Binding the GreA/GreB C-terminal domain-containing transcription elongation factor of Alphaproteobacteria is a problem in mixed chemistry. Its surface sets nonpolar side chains among charged ones and exposed backbone, so a partner must cover the first without stranding the others. All structures and effects on binding here are plausible estimates from computation, not measurements.

The target sequence is: MMARLAETVSTEHMPPIIIAEEQFDELSEIAERLAGVLPEVSHFLDQELVRAKLLPLNHVPANVVTVNSTVEFIFGMKGRKVTLTLVYPSANSDGPDNVSIASPVGVALLGLSEGQTMSWSSRYGELRWLKVVKVARPAR

The starting binder, an 88-residue miniprotein, is: MDAKELRKEITKLFELFLEEEEKESSDEDKNKLIELLDEEKEDFKNRPPGSDDPPFIREYDSIHDFLVEAIRKGNKEKAEIYLLLWFD

Backbone model:
Amino acid sequence: MMARLAETVSTEHMPPIIIAEEQFDELSEIAERLAGVLPEVSHFLDQELVRAKLLPLNHVPANVVTVNSTVEFIFGMKGRKVTLTLVYPSANSDGPDNVSIASPVGVALLGLSEGQTMSWSSRYGELRWLKVVKVARPAR
Amino acid sequence: MDAKELRKEITKLFELFLEEEEKESSDEDKNKLIELLDEEKEDFKNRPPGSDDPPFIREYDSIHDFLVEAIRKGNKEKAEIYLLLWFD
């Protein structure tokens, strides 16, 4: 038996996030570019950028998701474990295990620490959630 | 078929795809699901700006390709992941 919306998280949850200072300008530029084509995603990314704690990259804890991190997370009401790499929306973003920052789930992942849970609304208004299990930052 | 009906039918057929225990899911059933996903992609590409539904972007081409491939291979775990991304 498949529950339609019964498993929707009852409350939106947006934990504190950390964003690398070095990535802030590019992320802001992406939000600006998205405003004309994906206004809901642009707005979501802007909200995350406004609320984030900014740290120099070398002070961002290793367990925090940055762009180009590979992230293992639990996604969906069935608790499916997913591993994807969070990428900028460049030509290299087409890989089968990538998720773009230009997507709601990509924005939701940004700045989370291992163990945190995040909720957001999909572009279609459906409440989604995830829990970060493991973060592997890119090699320098 | 309008966009809302198309999305509902895709969801229905996808749930049937996930529920089948046998790797012998009929190719006809998989082909129908893929046909509807192809139709939804073309509908997204032809939408006028400012519609109520989200516009198409290039990243969804790749998600669609991976979703279809996973369905053809019967990889239910990956297909579910890519459908969630497709609908995100």
């Amino acid at each position: 038996m498949m529950a339609r919306l019964a498993e929707t998280v009852s409350t939106e949850h947006m934990p504190p996030i950390i964003i690398a200072e070095e990535q802030f300008d590019e992320l802001s530029e992406i939000a600006e570019r998205l405003a004309g084509v994906l206004p809901e995603v642009s707005h979501f990314l802007d909200q995350e950028l406004v609320r984030a704690k900014l740290l120099p990259l070398n002070h961002v804890p290793a367990n925090v998701v940055t762009v180009n991190s590979t992230v293992e997370f639990i996604f969906g009401m069935k608790g499916r474990k997913v591993t994807l790499t969070l990428v900028y929306p460049s030509a290299n973003s087409d890989g089968p295990d990538n998720v773009s920052i230009a997507s709601p789930v990509g924005v939701a992942l940004l700045g989370l620490s291992e163990g945190q849970t995040m909720s957001w609304s999909s572009r279609y208004g459906e409440l989604r959630w995830l829990k970060v299990v493991k973060v592997a930052r890119p090699a320098r | 078929m309008d966009a809302k009906e198309l999305r509902k039918e895709i969801t229905k057929l996808f749930e049937l795809f996930l529920e089948e225990e046998e790797k012998e899911s009929s190719d006809e059933d998989k082909n129908k699901l893929i046909e509807l996903l192809d139709e939804e992609k073309e509908d997204f590409k032809n939408r006028p700006p400012g519609s109520d539904d989200p516009p198409f972007i290039r990243e969804y081409d790749s998600i669609h390709d991976f979703l279809v491939e996973a369905i053809r291979k019967g990889n239910k775990e990956k297909a579910e992941i890519y459908l969630l991304l497709w609908f995100d």

The binder initially meets the target mainly through helices 3 and 4 and its C-terminal tail. Each mutant is compared with the baseline, the best design so far. Mutated positions always belong to the binder.

## Mutant 1

In terms of predicted binding, F to N at position 66 is a step backward. The phenylalanine, in helix 3, lies against target loop residues D94, G95 and P96, whereas asparagine reaches only P96. Lost coverage may be the cost in this setting.

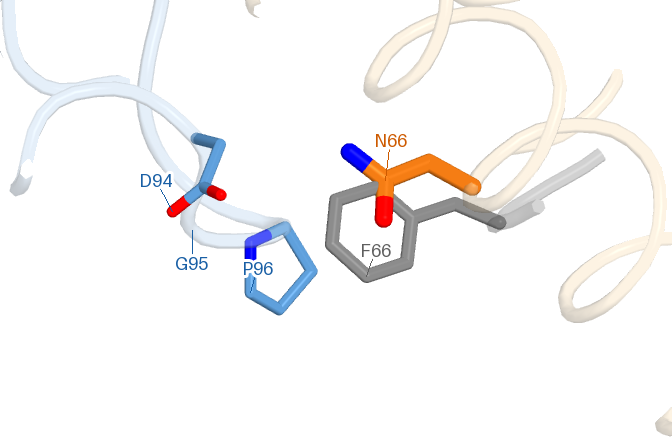
F to N at position 66 beside target D94, G95 and P96, with the old side chain gray, the new one orange and target residues blue. Throughout, dashed lines are the polar contacts of just the one model drawn; only those that persist from model to model count as bonds in the text.

## Mutant 2

With P to A at position 54, the mutant is expected to match the baseline. Neither residue keeps contact with the target, and this loop apparently manages without proline's rigidity.

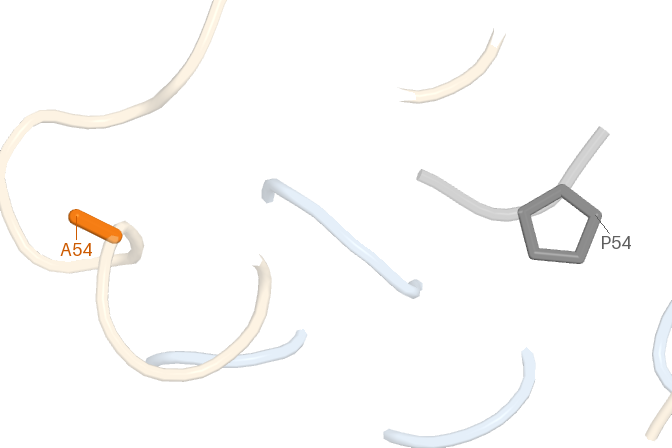
P to A at position 54, with the old binder laid onto the new pose and no target residue close enough to draw.

## Mutant 3

With Y to L at position 60, the binder is predicted to hold about as tightly. Leucine gives up the tyrosine's packing and hydrogen bond with target R123. New contacts elsewhere in helix 3, with target L38 and S93, may compensate.

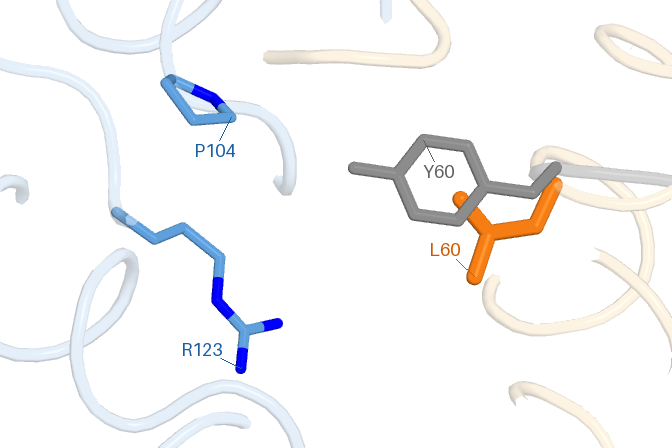
Y to L at position 60, with target P104 and R123.

## Mutant 4

Changing E to L at position 80 sharply lowers predicted affinity. The glutamate, in helix 4, forms a salt bridge with target R80. Leucine cannot answer that positive charge, a likely reason why the mutant has no reliable placement on the target.

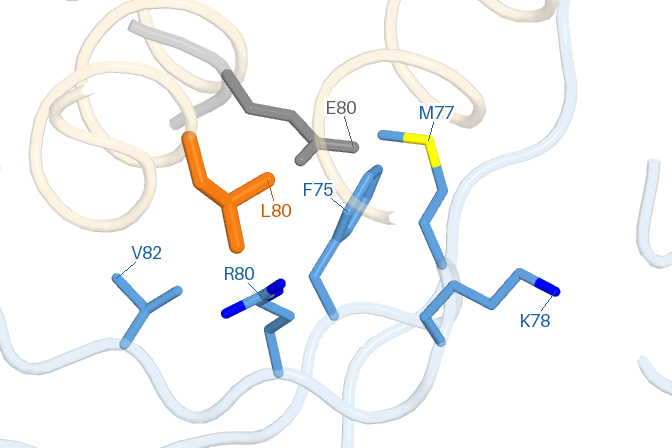
E to L at position 80, with target F75, M77, K78, R80 and V82.

## Mutant 5

Together, R to M at position 58, E to N at 77, Y to F at 82 and L to K at 85 are a predicted setback. The binding geometry becomes uncertain. Phenylalanine lacks the hydroxyl that bonds to the backbone of target P96, and lysine puts a charge where leucine meets target L84, but neither can be singled out.

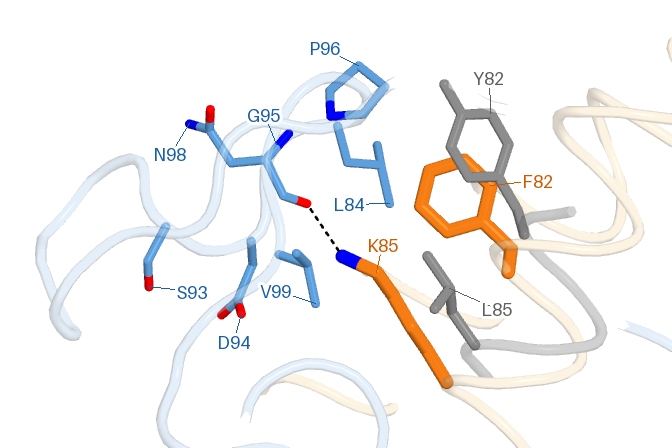
L to K at position 85 and Y to F at 82, with target L84, P96 and V99 among the residues drawn.

## Mutant 6

The set R to N at position 58, Y to W at 60 and E to G at 80 underperforms the baseline in the prediction. Again no dependable arrangement emerges. Glycine removes the acid facing target R80, which fits mutant 4, although the other mutations may contribute.

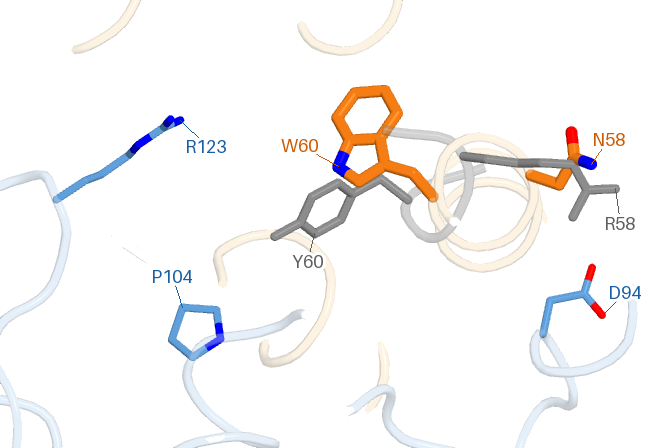
Y to W at position 60 and R to N at 58, with target D94, P104 and R123.

## Mutant 7

With F to L at position 87, the binder is predicted to bind more tightly, and this becomes the baseline. Both tail residues merely graze the target near Y124, so direct contact explains little. The smaller side chain may let the binder settle differently: it shifts, binder L84 and L85 reach target V105 and V99 respectively, and binder D53 pairs with target R33.

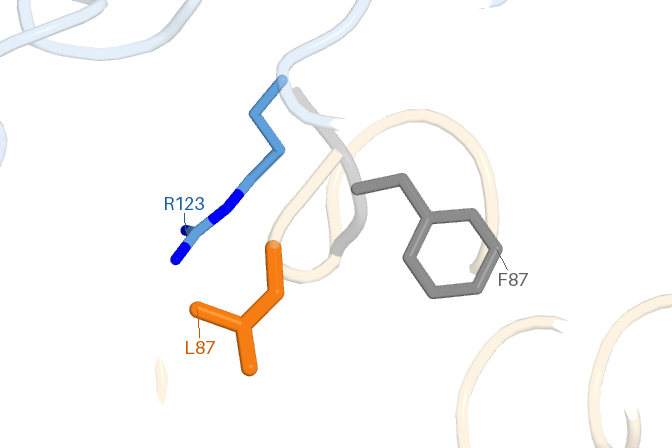
F to L at position 87 near target R123, with the old binder laid onto the new pose.

## Mutant 8

Changing A to M at position 3, E to L at 77 and L to K at 85 lowers computed affinity. Methionine rests on target Y124, and position 77 still touches target R80. Lysine hydrogen-bonds to the backbone of target G95, P96 and N98 but abandons target V99 and V105. Such exposed hydrogen bonds compete with water and may not repay the lost nonpolar packing.

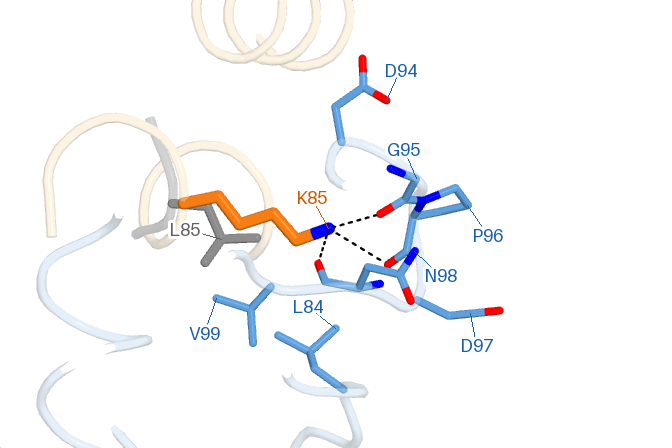
L to K at position 85, with target L84, G95, P96, N98 and V99.

## Mutant 9

For predicted binding, R to S at position 47, Y to M at 60 and L to V at 87 are a loss. Serine drops the arginine's hydrogen bond to the backbone of target V37, and methionine leaves target L38, where the tyrosine now sits. Valine remains peripheral, and the share of each mutation is unresolved.

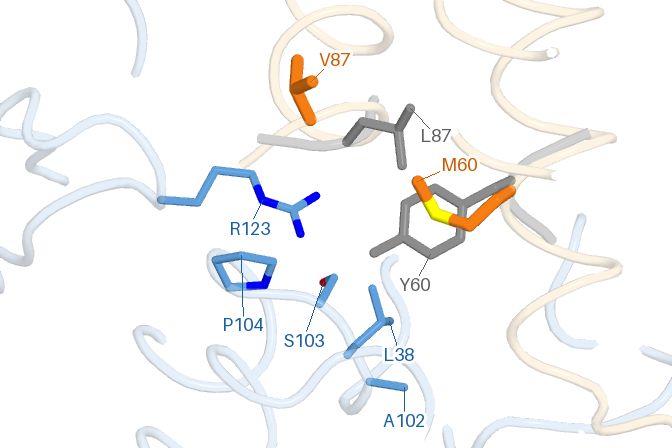
Y to M at position 60 and L to V at 87, with target L38, A102, S103, P104 and R123.

## Mutant 10

The combination of K to R at position 4, S to V at 62 and E to K at 80 falls far below the baseline in the prediction. The complex can no longer be placed with confidence. Lysine would face target R80 with a like charge, and valine lacks the hydroxyl that bonds to target D94. Repulsion is a plausible cause, though not an isolated one.

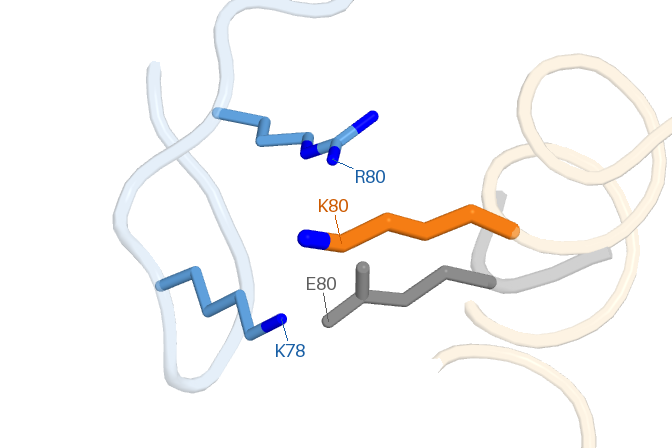
E to K at position 80, with target K78 and R80.

## Mutant 11

With R to M at position 7, E to I at 59 and F to Y at 66, the binder is expected to bind less tightly. Methionine stays on target Y124, isoleucine trades a hydrogen bond with target S100 for packing, and tyrosine adds one to the backbone of target D94. The cost may lie elsewhere, since helix 4 loses packing on target V99 and V105, and binder D88 loses its salt bridge to target R128.

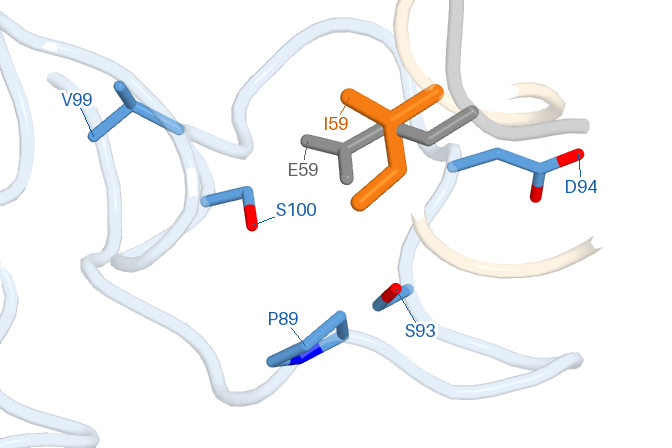
E to I at position 59, with target P89, S93, D94, V99 and S100.

## Mutant 12

Changing E to Y at position 59, F to N at 66 and E to D at 80 raises predicted affinity, and all three are carried forward. Tyrosine lies against target V99 and S100 and hydrogen-bonds to the S100 backbone, while aspartate preserves the salt bridge to target R80. Asparagine only brushes target P96. Since it was unfavorable alone in mutant 1, it is either offset here or less costly in this setting.

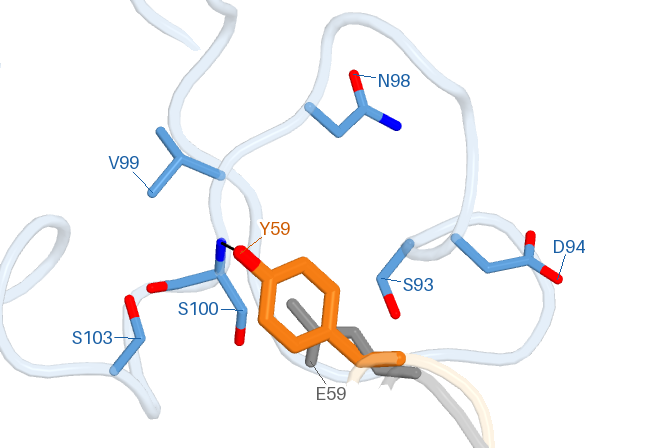
E to Y at position 59, with target V99, S100 and neighboring residues.

## Mutant 13

In the modelled complex, R to E at position 7, F to Y at 56 and Y to M at 60 are a large step backward. Glutamate stays on target Y124, but the new tyrosine gives up the phenylalanine's contacts with target R33, L34, V37 and P89. Methionine loses target L38 and a hydrogen bond to the backbone of target A102. The binder shifts, perhaps because helix 3 is loosened at both places.

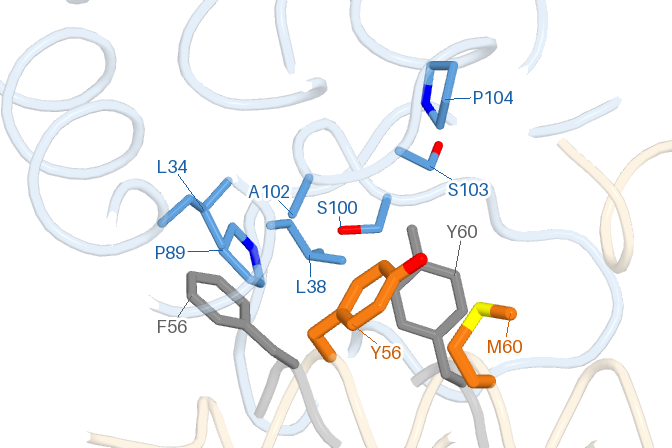
F to Y at position 56 and Y to M at 60, with target L34, L38, P89 and A102 among the residues drawn.

## Mutant 14

The set E to A at position 40, R to I at 47, Y to F at 59 and L to I at 84 is computed to underperform the baseline badly. Positions 40 and 59 lose hydrogen bonds to target Y124 and S100 respectively, while position 47 still meets target V37. At 84, isoleucine keeps target F75 but leaves F73 and V105. Its branching near the backbone may suit that patch poorly, though the binder also shifts and the causes are entangled.

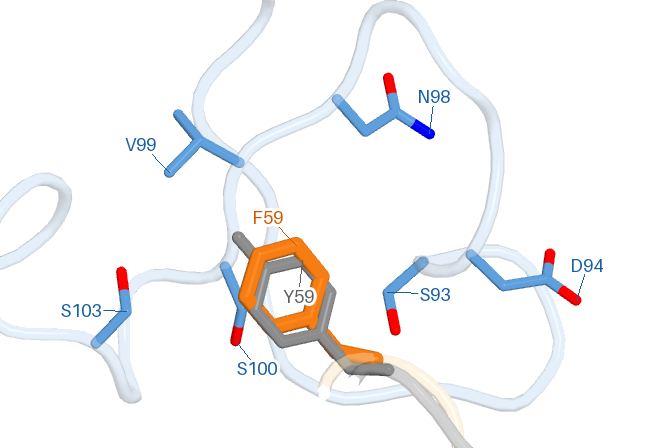
Y to F at position 59, with target V99, S100, S103 and their neighbors.

## Mutant 15

With P to M at position 48, F to D at 56, L to F at 84 and W to L at 86, the binder is predicted to hold more tightly, giving a new baseline. F84 keeps target F73, F75 and V105 and extends to target W120, R128 and L130, a largely nonpolar pocket suited to an aromatic ring. D56 takes over from binder D53 in pairing with target R33, and M48 reaches target V37. Position 86 stays clear of the target. The fuller pocket is an attractive explanation, but no mutant tests it alone.

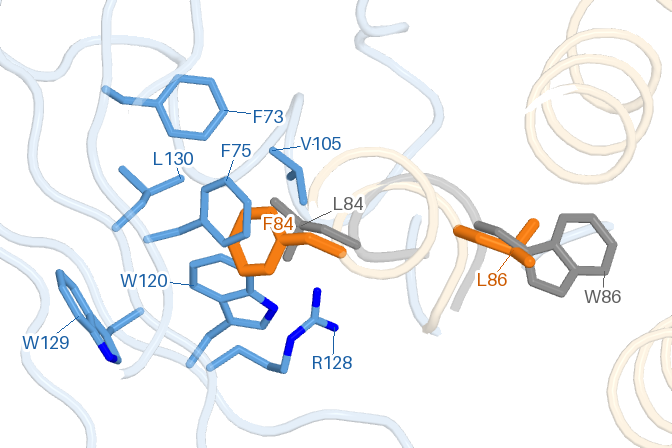
L to F at position 84 and W to L at 86, with target F73, F75, V105, W120, R128, W129 and L130.

## Mutant 16

Changing K to T at position 4, E to D at 19 and S to A at 62 leaves predicted affinity about unchanged. Helix 1 eases away from target Y124 and K78, and alanine replaces a hydrogen bond to the backbone of target D94 with simple packing. These contacts seem dispensable, and the baseline stays.

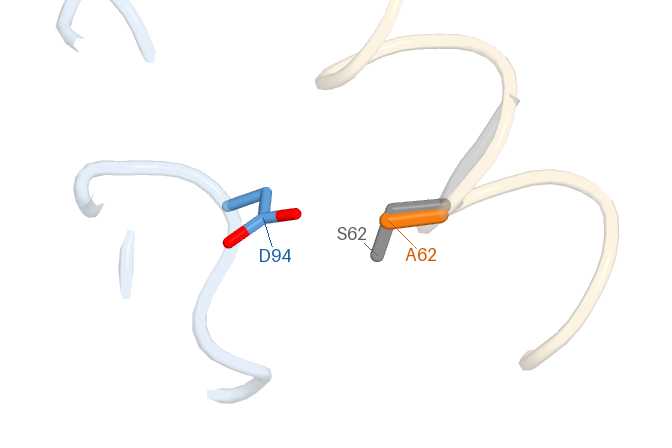
S to A at position 62, with target D94.

## Mutant 17

As modelled, H to A at position 64 is a setback for binding. Neither side chain engages the target, so local contacts do not explain it. The effect may be indirect, as the binder loses packing on target Y124, E126 and L34 elsewhere.

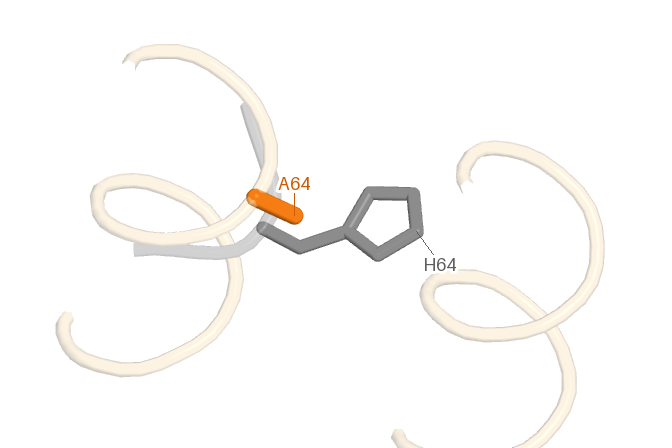
H to A at position 64, with no target residue close enough to draw.

## Mutant 18

With E to D at position 19, G to L at 50 and E to A at 69, the mutant matches the baseline in predicted binding. Either acid at 19 only skims target K78, and the other positions lie off the interface. None of these mutations is kept.

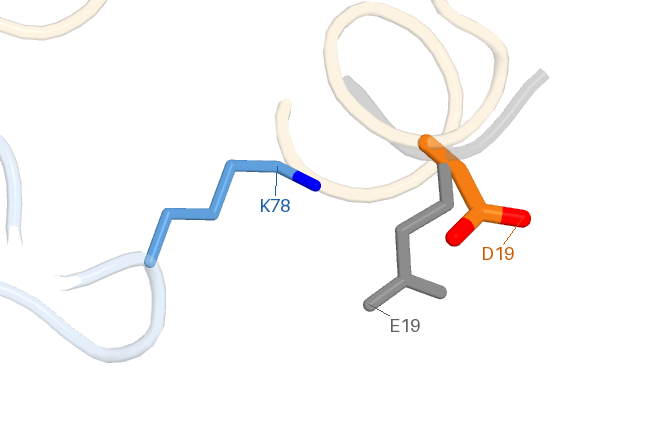
E to D at position 19, with target K78.

## What the target asks of a binder

The best design is mutant 15, which also carries the mutations of mutants 7 and 12. It is predicted to bind far better than the start, with a confidently modelled interface.

Its sequence is: MDAKELRKEITKLFELFLEEEEKESSDEDKNKLIELLDEEKEDFKNRMPGSDDPPDIRYYDSIHDNLVEAIRKGNKEKADIYLFLLLD

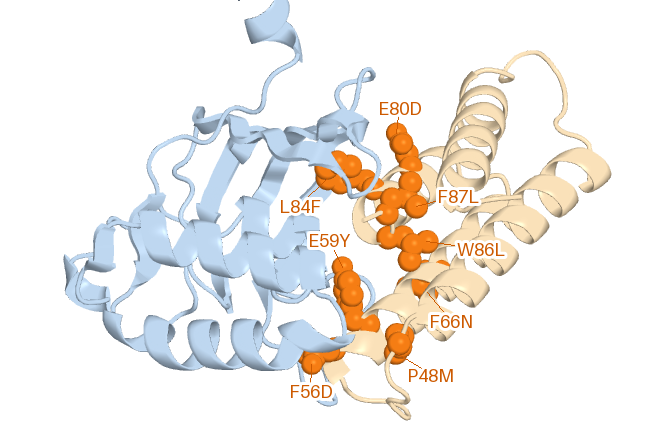
The final complex, with the target pale blue, the binder pale orange and side chains that differ from the start as orange spheres.

The predictions favor a nonpolar center flanked by matched charges. Helix 4 supplies that center, with an aromatic ring at 84 in the pocket around target F73, F75 and W120, and aliphatic residues at 81 and 85 covering target V82, L84, V99 and V105. The clearest requirement is an acid at 80, either E or D, opposite target R80. In the tail, leucine is preferred to phenylalanine at 87, and D88 pairs with target R123.

Along helix 3, the favored design places an acid at 56 against target R33, and tyrosines at 59 and 60 against target S100 and L38. Much of this evidence comes from combined mutations, and leucine at 60 is tolerated in the starting design. Binder positions 19, 50, 54 and 69 accept the changes tried.

The predictions argue against a neutral or positive residue at 80 and, less firmly, against lysine at 85. They also caution against assuming that a residue such as binder H64 is free to change because it does not touch the target.